# Designing a nanobody against a phenylacetic acid degradation protein

The target is a phenylacetic acid degradation protein from Rhodobacterales: MPTPISTAKRAQIEQSFAAQTMMTTMQAQINELAQGHCVLQCPIVESLRQQHGFGHAALTFALGDVAAGYACLSMIEDGMEVLTAEMKINLLSPCTGGPLRAVGKVVKAGRRLMITQAEVFAHQDGKEVLIALLQGTMVPVPGD

The starting nanobody, numbered sequentially along its chain: EVQLVESGGGLVQAGGSLRLSCVASGISFNIKYMAWYRQPPGNERDWVATIGPLNVQYADSVKGRFTVSRDNAKNTLYLQMNSLEPEDTATYYCWDAQRQIWGQGTLVTVSS

Predicted complex (target, then binder):
């Protein structure tokens, strides 16, 4: 069972998320927050589709990257932020139907580097389909 | 210019219901990320619920008893509170996460 975050940490993360105009453009929301765990959801907004009508790979990447980042932010002390140093994506299937769901997890929480993973799912015929795997490195930095 | 005003608080007996309102003024009619928090007397503020563009997330302590809804035409966020318990006694605040704006709060007292 995921370990809950504090009220202060939730507010920090929700404020950070709401300030990201990218998340507003994607109509994304946070579905779950816990220590080392973040689930995001978004529709496939029409302006974010590629030339054949599927969700753009950049949309898939953005959702996974942000889920991994907030999974990291949920584990670090208040007043710190995280930056993505590296994020690899393997695109497994087309982004055919929404909503998209990204599950970000911390794999290893080092003092200077954090290793993360994320999975992104689309919907097809009423079922979730894994469409991407992400693995990356996040760097905790002071917020000020 | 931007204000959030809560109303609907009051005294209610345990097991009862109240509906709180939060009216937003001075902002666009697109209320994107709003939340309810509460502060029990003498305690820190606790998260209650957050409404996003697709659905609402609830704290475990209120899930199944509280419901958040919005009326975008009225720039109003609602908190329907059912099966109230004395532990729900608190000042309830709405919060605009993006602008970091709090309302003034509305007091809910649940008597045994």
């Amino acid at each position: 069972m995921p370990t809950p975050i504090s009220t202060a940490k939730r507010a920090q993360i929700e404020q950070s998320f709401a300030a990201q105009t990218m998340m507003t453009t994607m109509q994304a929301q946070i579905n779950e927050l816990a220590q080392g765990h973040c689930v995001l959801q978004c529709p496939i907004v029409e302006s974010l589709r590629q030339q054949h009508g599927f969700g753009h790979a950049a949309l898939t990447f953005a959702l996974g990257d942000v889920a991994a980042g907030y999974a990291c932010l949920s584990m670090i002390e208040d007043g710190m932020e995280v930056l993505t140093a590296e994020m690899k994506i393997n695109l497994l299937s087309p982004c055919t139907g929404g909503p998209l769901r990204a599950v970000g997890k911390v794999v290893k929480a080092g003092r200077r580097l954090m290793i993360t993973q994320a999975e992104v799912f689309a919907h097809q015929d009423g079922k979730e389909v894994l469409i991407a795997l992400l693995q990356g490195t996040m760097v905790p930095v002071p917020g000020d | 210019e931007v204000q959030l005003v809560e109303s609907g608080g009051g005294l209610v007996q345990a097991g009862g219901s109240l509906r709180l309102s939060c009216v937003a003024s001075g902002i666009s009619f697109n209320i994107k990320y709003m939340a309810w928090y509460r502060q029990p007397p003498g305690n820190e503020r606790d998260w209650v619920a957050t409404i996003g563009p697709l659905n609402v997330q609830y704290a475990d302590s209120v899930k199944g008893r509280f419901t958040v809804s919005r009326d975008n035409a009225k720039n109003t966020l609602y908190l329907q509170m059912n099966s109230l318990e004395p532990e729900d006694t608190a000042t309830y605040y709405c919060w605009d996460a993006q602008r970091q704006i709090w309302g003034q709060g509305t007091l809910v007292t649940v008597s045994s």

All structures and binding changes here are computed predictions, not experimental observations.

## CDR1, CDR2 and the target's Gln29 strand

The first design changes the binder's Lys32 to Asn and Pro53 to His. Lys32 in CDR1 rests against target Thr24, and Pro53 in CDR2 against target Gln29. The pair leaves predicted affinity about the same, so the start remains the running best. Asn32 finds no lasting partner, while His53 meets target Gln27 and hydrogen-bonds through its backbone to Gln29, perhaps an even trade.

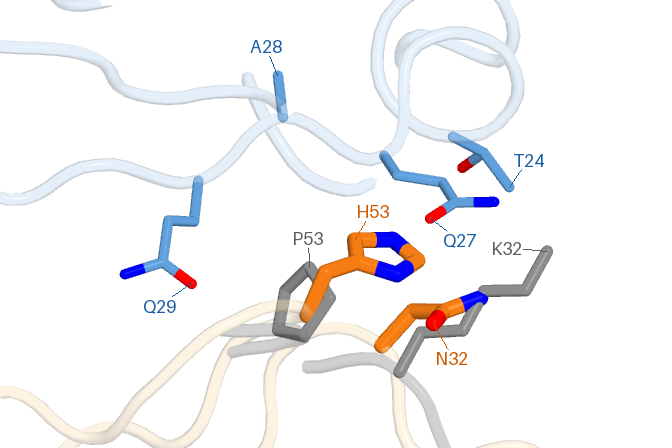
Pro53 to His and Lys32 to Asn near target Thr24, Gln27 and Gln29, with old side chains gray, new ones orange and target residues blue. Here and below, any dashes link polar atoms that lie close in one sampled model; only those that persist from model to model count as bonds in the text.

Next, Lys32 to Asn comes with Pro53 to Leu and Asn55 to Leu. Asn55 hydrogen-bonds to target Gln29 through both backbone and side chain. Computed against the running best, the outcome is strongly negative for binding. No reliable complex emerges, so contacts cannot explain the drop, though leucines may suit this polar patch poorly.

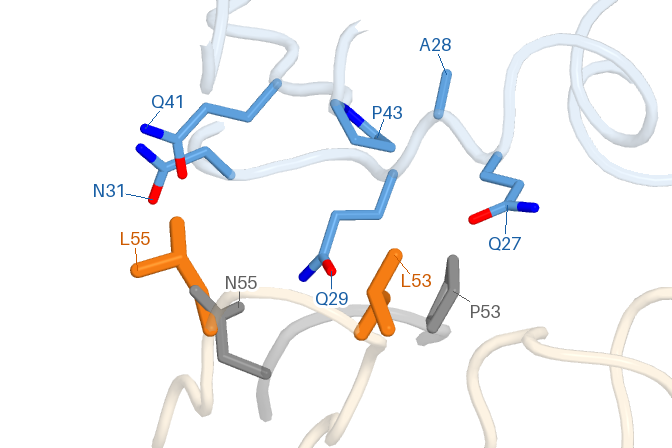
Asn55 to Leu and Pro53 to Leu beside target Gln27, Gln29 and Asn31.

Another design combines Tyr33 to Gly, Asn55 to Ser and Gln100 to Thr. Tyr33 lies against target Phe17 and Gln29 and hydrogen-bonds to the Ile30 backbone, while Gln100 in CDR3 bonds to target Gln15. With the running best as the baseline, these substitutions sharply lower predicted affinity. The binder's placement becomes uncertain. Removing the whole tyrosine ring is a plausible cause, though not an isolated one.

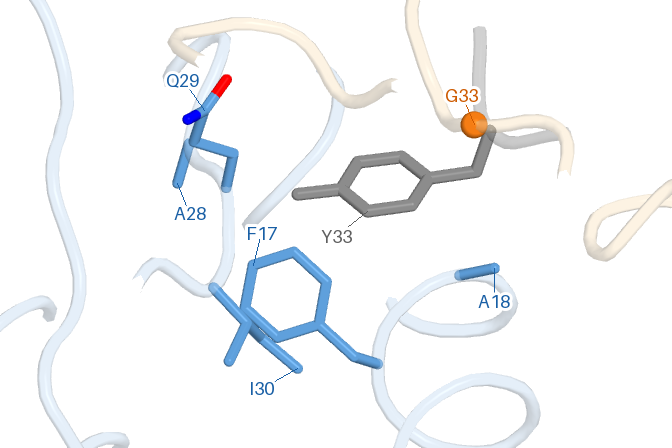
Tyr33 to Gly, laid onto the earlier pose, near target Phe17, Gln29 and Ile30.

In CDR2, Thr50 hydrogen-bonds to target Glu14, Gly52 grazes Gln29, Leu54 nestles among Gln29, Gln41, Cys42 and Pro43, and Gln57 touches Asn31. Introduce Thr50 to Val, Gly52 to Val, Leu54 to Phe and Gln57 to Ser, and you get a steep decline in predicted binding. No dependable pose results. Valine cannot make threonine's hydrogen bond, and extra bulk at 52 and 54 may crowd the loop.

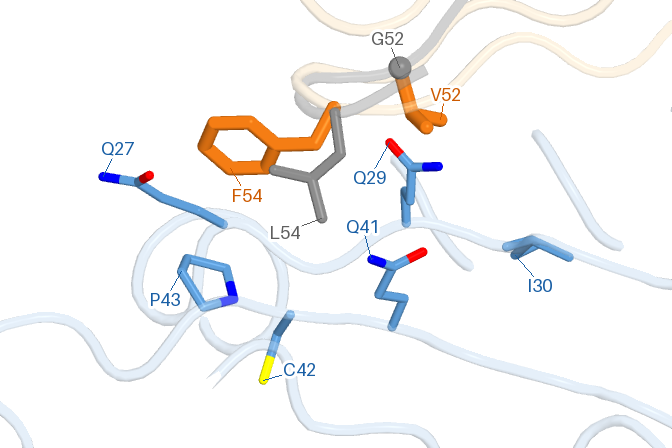
Leu54 to Phe and Gly52 to Val, laid onto the earlier pose, near target Gln29, Gln41 and Pro43.

Asn55 to Gly and Gln57 to Ile alter the binder residues facing target Gln29 and Asn31, respectively. The substitutions boost predicted affinity, and this becomes the running best. Gly55 keeps the backbone bond to Gln29, and Ile57 still meets Asn31. Framework Tyr37 gains a hydrogen bond to target Glu14, although Tyr33 loses its hold on the target's Gln29 and Ile30. Glycine may ease the CDR2 turn, or isoleucine may stiffen the adjoining strand.

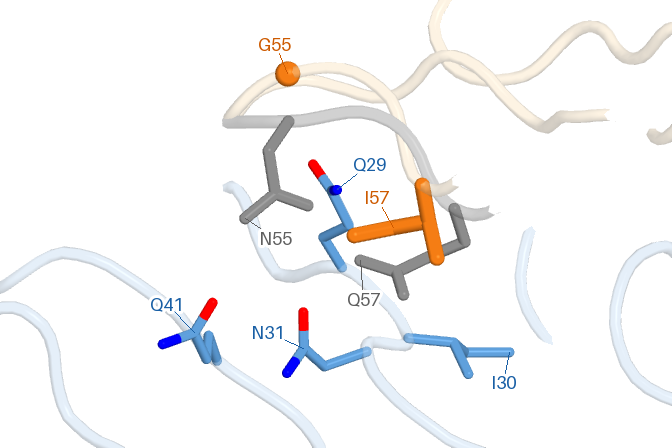
Gln57 to Ile and Asn55 to Gly beside target Gln29 and Asn31.

## The target's Glu14 helix and nearby strands

The next design makes Lys32 to Arg, Trp95 to Phe and Gln100 to Gly. Lys32 touches target Thr24, Trp95 spans Ala11, Glu14 and Gln15, and Gln100 leans on Gln15. The computed outcome is positive for binding, giving a new running best. Arg32 has no stable contact, Phe95 keeps only Ala11, and Gly100 just brushes Gln15. However, the binder's Tyr33, Tyr37 and Ala97 gain contacts with target Ala28, Ala11 and Glu14, respectively. Smaller CDR3 side chains may let their neighbors settle closer.

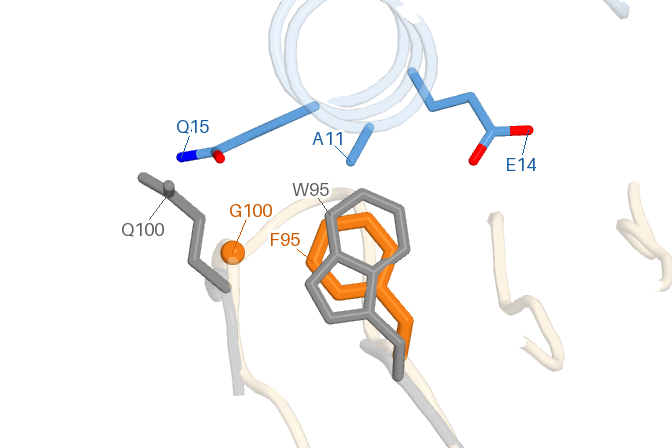
Trp95 to Phe and Gln100 to Gly against target Ala11, Glu14 and Gln15.

Now come Tyr33 to His, Gly55 to Asn, Ile57 to Val and Gly100 to Ala. Tyr33 currently touches target Phe17, Ala18 and Ala28, bonding to the Ala28 backbone; the others face Gln29, Asn31 and Gln15. Relative to the running best, the set lowers predicted affinity. His33 no longer reaches Ala28, and the binder's Gln98 and Trp102 lose contacts with the target helix. Asn55 regains its side-chain bond and Ala100 meets Gln15, but these apparently fail to compensate.

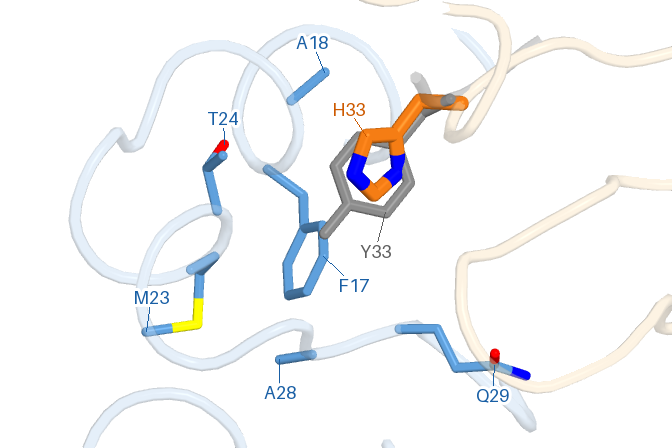
Tyr33 to His near target Phe17, Ala18 and Ala28.

Leu54 sits against target Gln41, Cys42 and Pro43, and Ala97 against Glu14. Introduce Leu54 to Gln and Ala97 to Val, and predicted binding declines sharply. Gln54 adds a hydrogen bond to the target's Gln27 backbone but leaves Gln41 and Cys42, while Val97 extends to Gln15. The binder's Tyr33, Tyr37 and Pro53 also shed contacts. A polar bond seems a poor replacement for leucine's snug fit, though valine could share the blame.

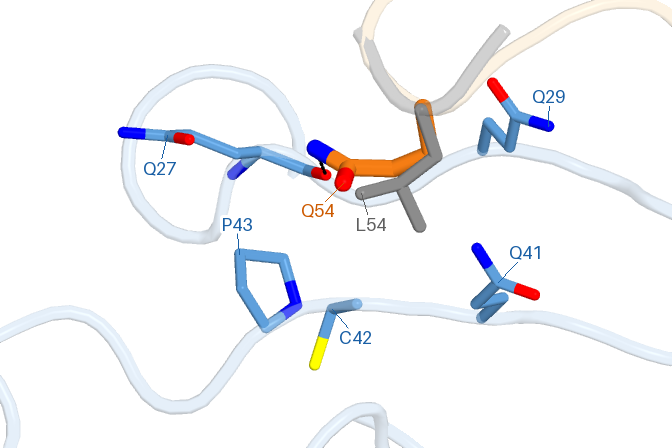
Leu54 to Gln among target Gln27, Gln41, Cys42 and Pro43.

The following design carries Arg32 to Lys, Thr50 to Tyr, Phe95 to Trp and Ala97 to Ile. Arg32 has no regular partner, Thr50 bonds to target Glu14, Phe95 touches Ala11, and Ala97 touches Glu14. These substitutions boost predicted affinity and are carried forward as the running best.

Tyr50 stretches from target Glu14 to Gln29 and Ile30, hydrogen-bonding to the Ile30 backbone. Trp95 regains Gln15, Ile97 covers Glu14, Gln15 and Ala18, and Lys32 skims Thr24. The binder's Tyr33 and Gln98 add hydrogen bonds to the target's Met23 backbone and Thr24, respectively. Larger side chains probably fill space along the helix and bridge it to the strand, outweighing lost contacts at Tyr33 and Trp102.

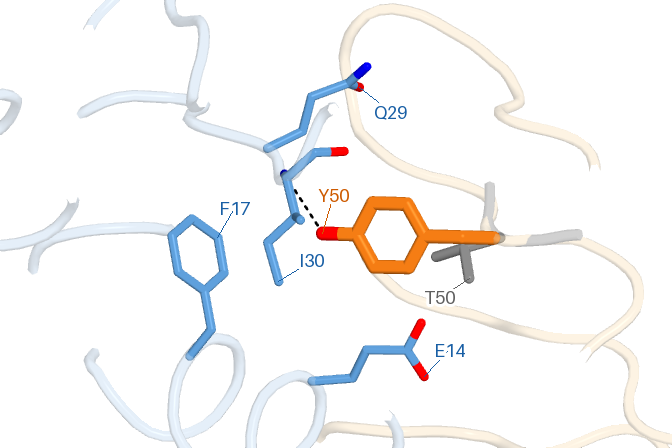
Thr50 to Tyr near target Glu14, Phe17, Gln29 and Ile30.

Lys32 to Glu and Tyr50 to Thr then change the light contact with target Thr24 and the ring that reaches Ile30. Computed against the running best, the result is strongly negative for binding. Thr50 recovers its Glu14 bond but cannot reach the strand, and Tyr33 loses its bond to target Met23. Glu32 still skims Thr24. The missing bridge is the likelier cause, although the charge reversal may matter too.

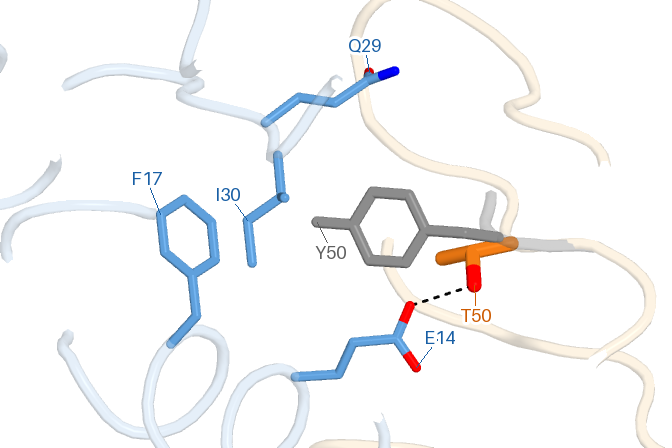
Tyr50 to Thr near target Glu14, Gln29 and Ile30.

## The CDR2 turn and the groove beside it

Tyr33 to Met, Pro53 to Gly and Leu54 to Phe come together. Tyr33 now bonds to the backbones of target Met23 and Ala28, Pro53 lies against Gln27 and Ala28, and Leu54 occupies its niche by Pro43. From the running best's baseline, predicted affinity falls far. The complex is too uncertain to read, but methionine lacks tyrosine's hydroxyl and glycine gives up proline's rigidity.

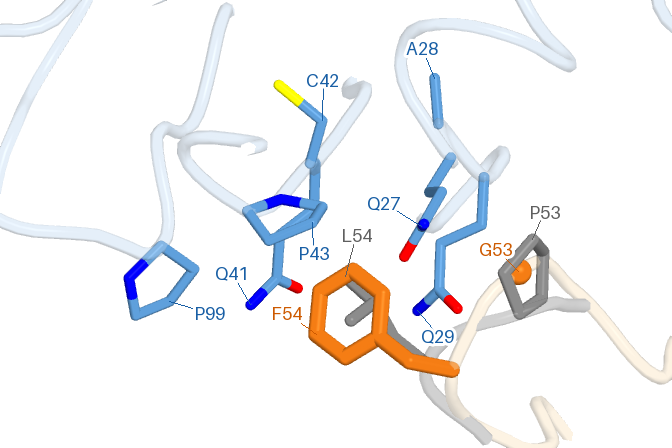
Leu54 to Phe and Pro53 to Gly near target Gln27, Ala28, Gln41 and Pro43.

Introduce Pro53 to His and Leu54 to Lys, at the same contacts with target Gln27, Ala28 and the Pro43 niche, and you get a large decline in predicted binding. No trustworthy arrangement appears. His53 was tolerated in the first design, so suspicion falls on lysine, which would bring a charge into leucine's uncharged site.

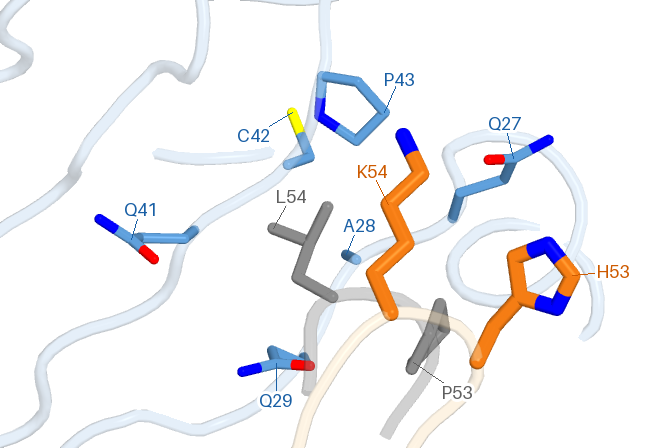
Leu54 to Lys and Pro53 to His, laid onto the earlier pose, near target Gln27, Cys42 and Pro43.

Tyr33 to Asn, Tyr50 to Arg, Pro53 to Gly and Ile57 to Glu replace both backbone-bonding tyrosines, along with the residues meeting target Gln27 and Asn31. The combination severely compromises predicted affinity. With no convincing pose, the cause stays open, though losing both rings probably leaves the surface around target Phe17 and Ile30 poorly filled.

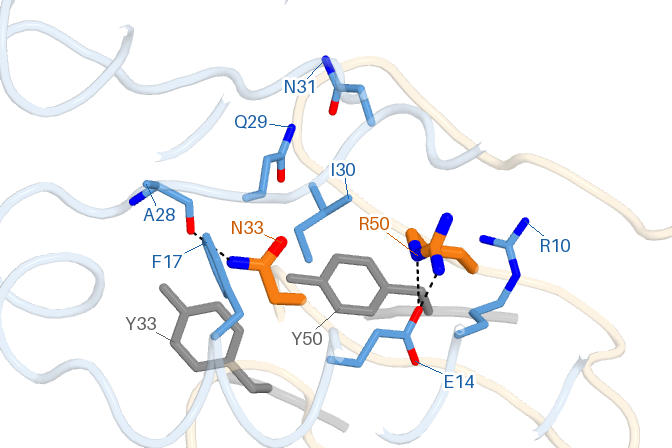
Tyr50 to Arg and Tyr33 to Asn near target Glu14, Phe17, Ala28 and Ile30.

Ala35 to Lys and Tyr50 to His alter two binder residues by target Glu14: the alanine grazes it, and the tyrosine runs past it to Ile30. The computed outcome is heavily negative for binding, and the binding geometry is unresolved. Lysine could in principle pair with glutamate but may have no room here, and histidine is probably too short to reach the strand.

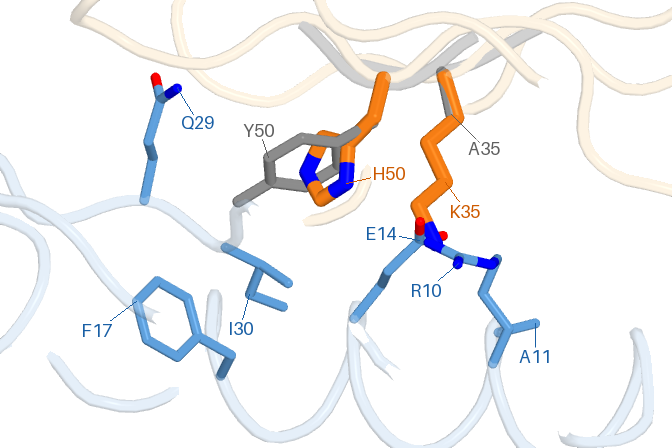
Tyr50 to His and Ala35 to Lys, laid onto the earlier pose, near target Glu14 and Ile30.

Ser28 to Thr and Ile57 to Thr accompany a repeat of Lys32 to Glu and Tyr50 to Thr. Ser28 has no consistent target contact, Ile57 touches Asn31, Lys32 skims Thr24, and Tyr50 links Glu14 to Ile30. Against the running best, this greatly lowers predicted affinity. Thr57 retains Asn31, while Thr28 and Glu32 make no lasting contact. Again Thr50 falls short of the strand and Tyr33 loses target Met23, suggesting that the two tyrosines support each other.

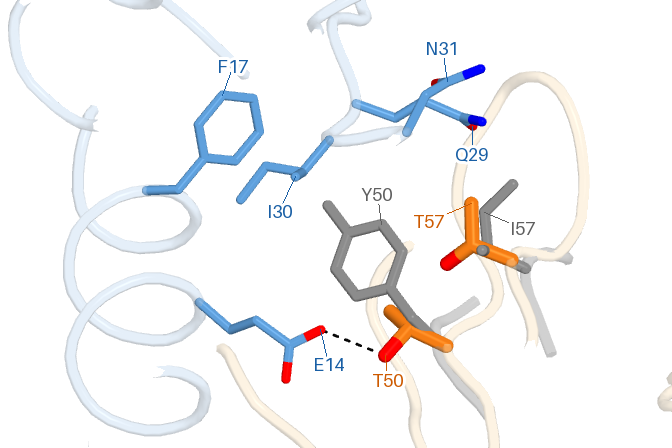
Tyr50 to Thr and Ile57 to Thr near target Glu14, Ile30 and Asn31.

## The whole interface

The best design overall is the ninth, which has a confidently modelled interface and is predicted to bind far better than the start. It retains Thr50 to Tyr, Asn55 to Gly, Gln57 to Ile, Ala97 to Ile and Gln100 to Gly.

Its sequence is: EVQLVESGGGLVQAGGSLRLSCVASGISFNIKYMAWYRQPPGNERDWVAYIGPLGVIYADSVKGRFTVSRDNAKNTLYLQMNSLEPEDTATYYCWDIQRGIWGQGTLVTVSS

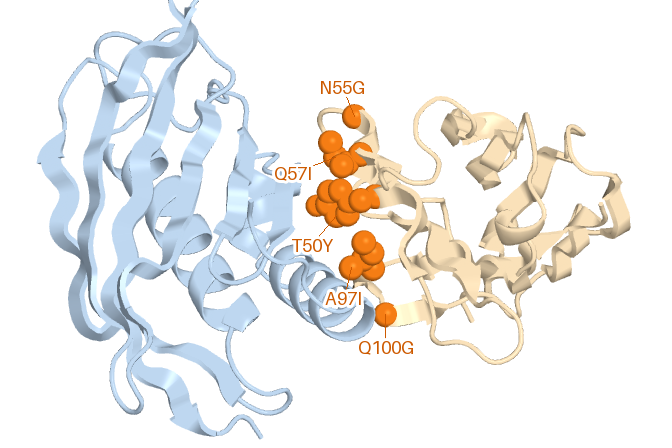
The final complex, with the target pale blue, the binder pale orange and side chains that differ from the start as orange spheres.

Although no substitution was tried alone, the predictions favor tyrosines at binder positions 33 and 50, whose rings cover target Phe17 and Glu14 and whose hydroxyls can reach exposed target backbone. They favor leucine at 54 against target Gln41, Cys42 and Pro43, with Leu54 and Gly55 bonding through their backbones to Gln29. Pro53 and Ile57 flank that turn.

Along the target helix, the preferred set is bulky, nonpolar Trp95 and Ile97 beside a small Gly100, supported by framework Tyr37 at target Glu14 and Trp47 at Arg10. Gln98 supplies a polar link to target Thr24.

The predictions argue against replacing Tyr33, shortening Tyr50, putting aromatic, polar or charged residues at 54, or forcing a long side chain into position 35. In these models, extra side-chain hydrogen bonds do not make up for a poorer fit.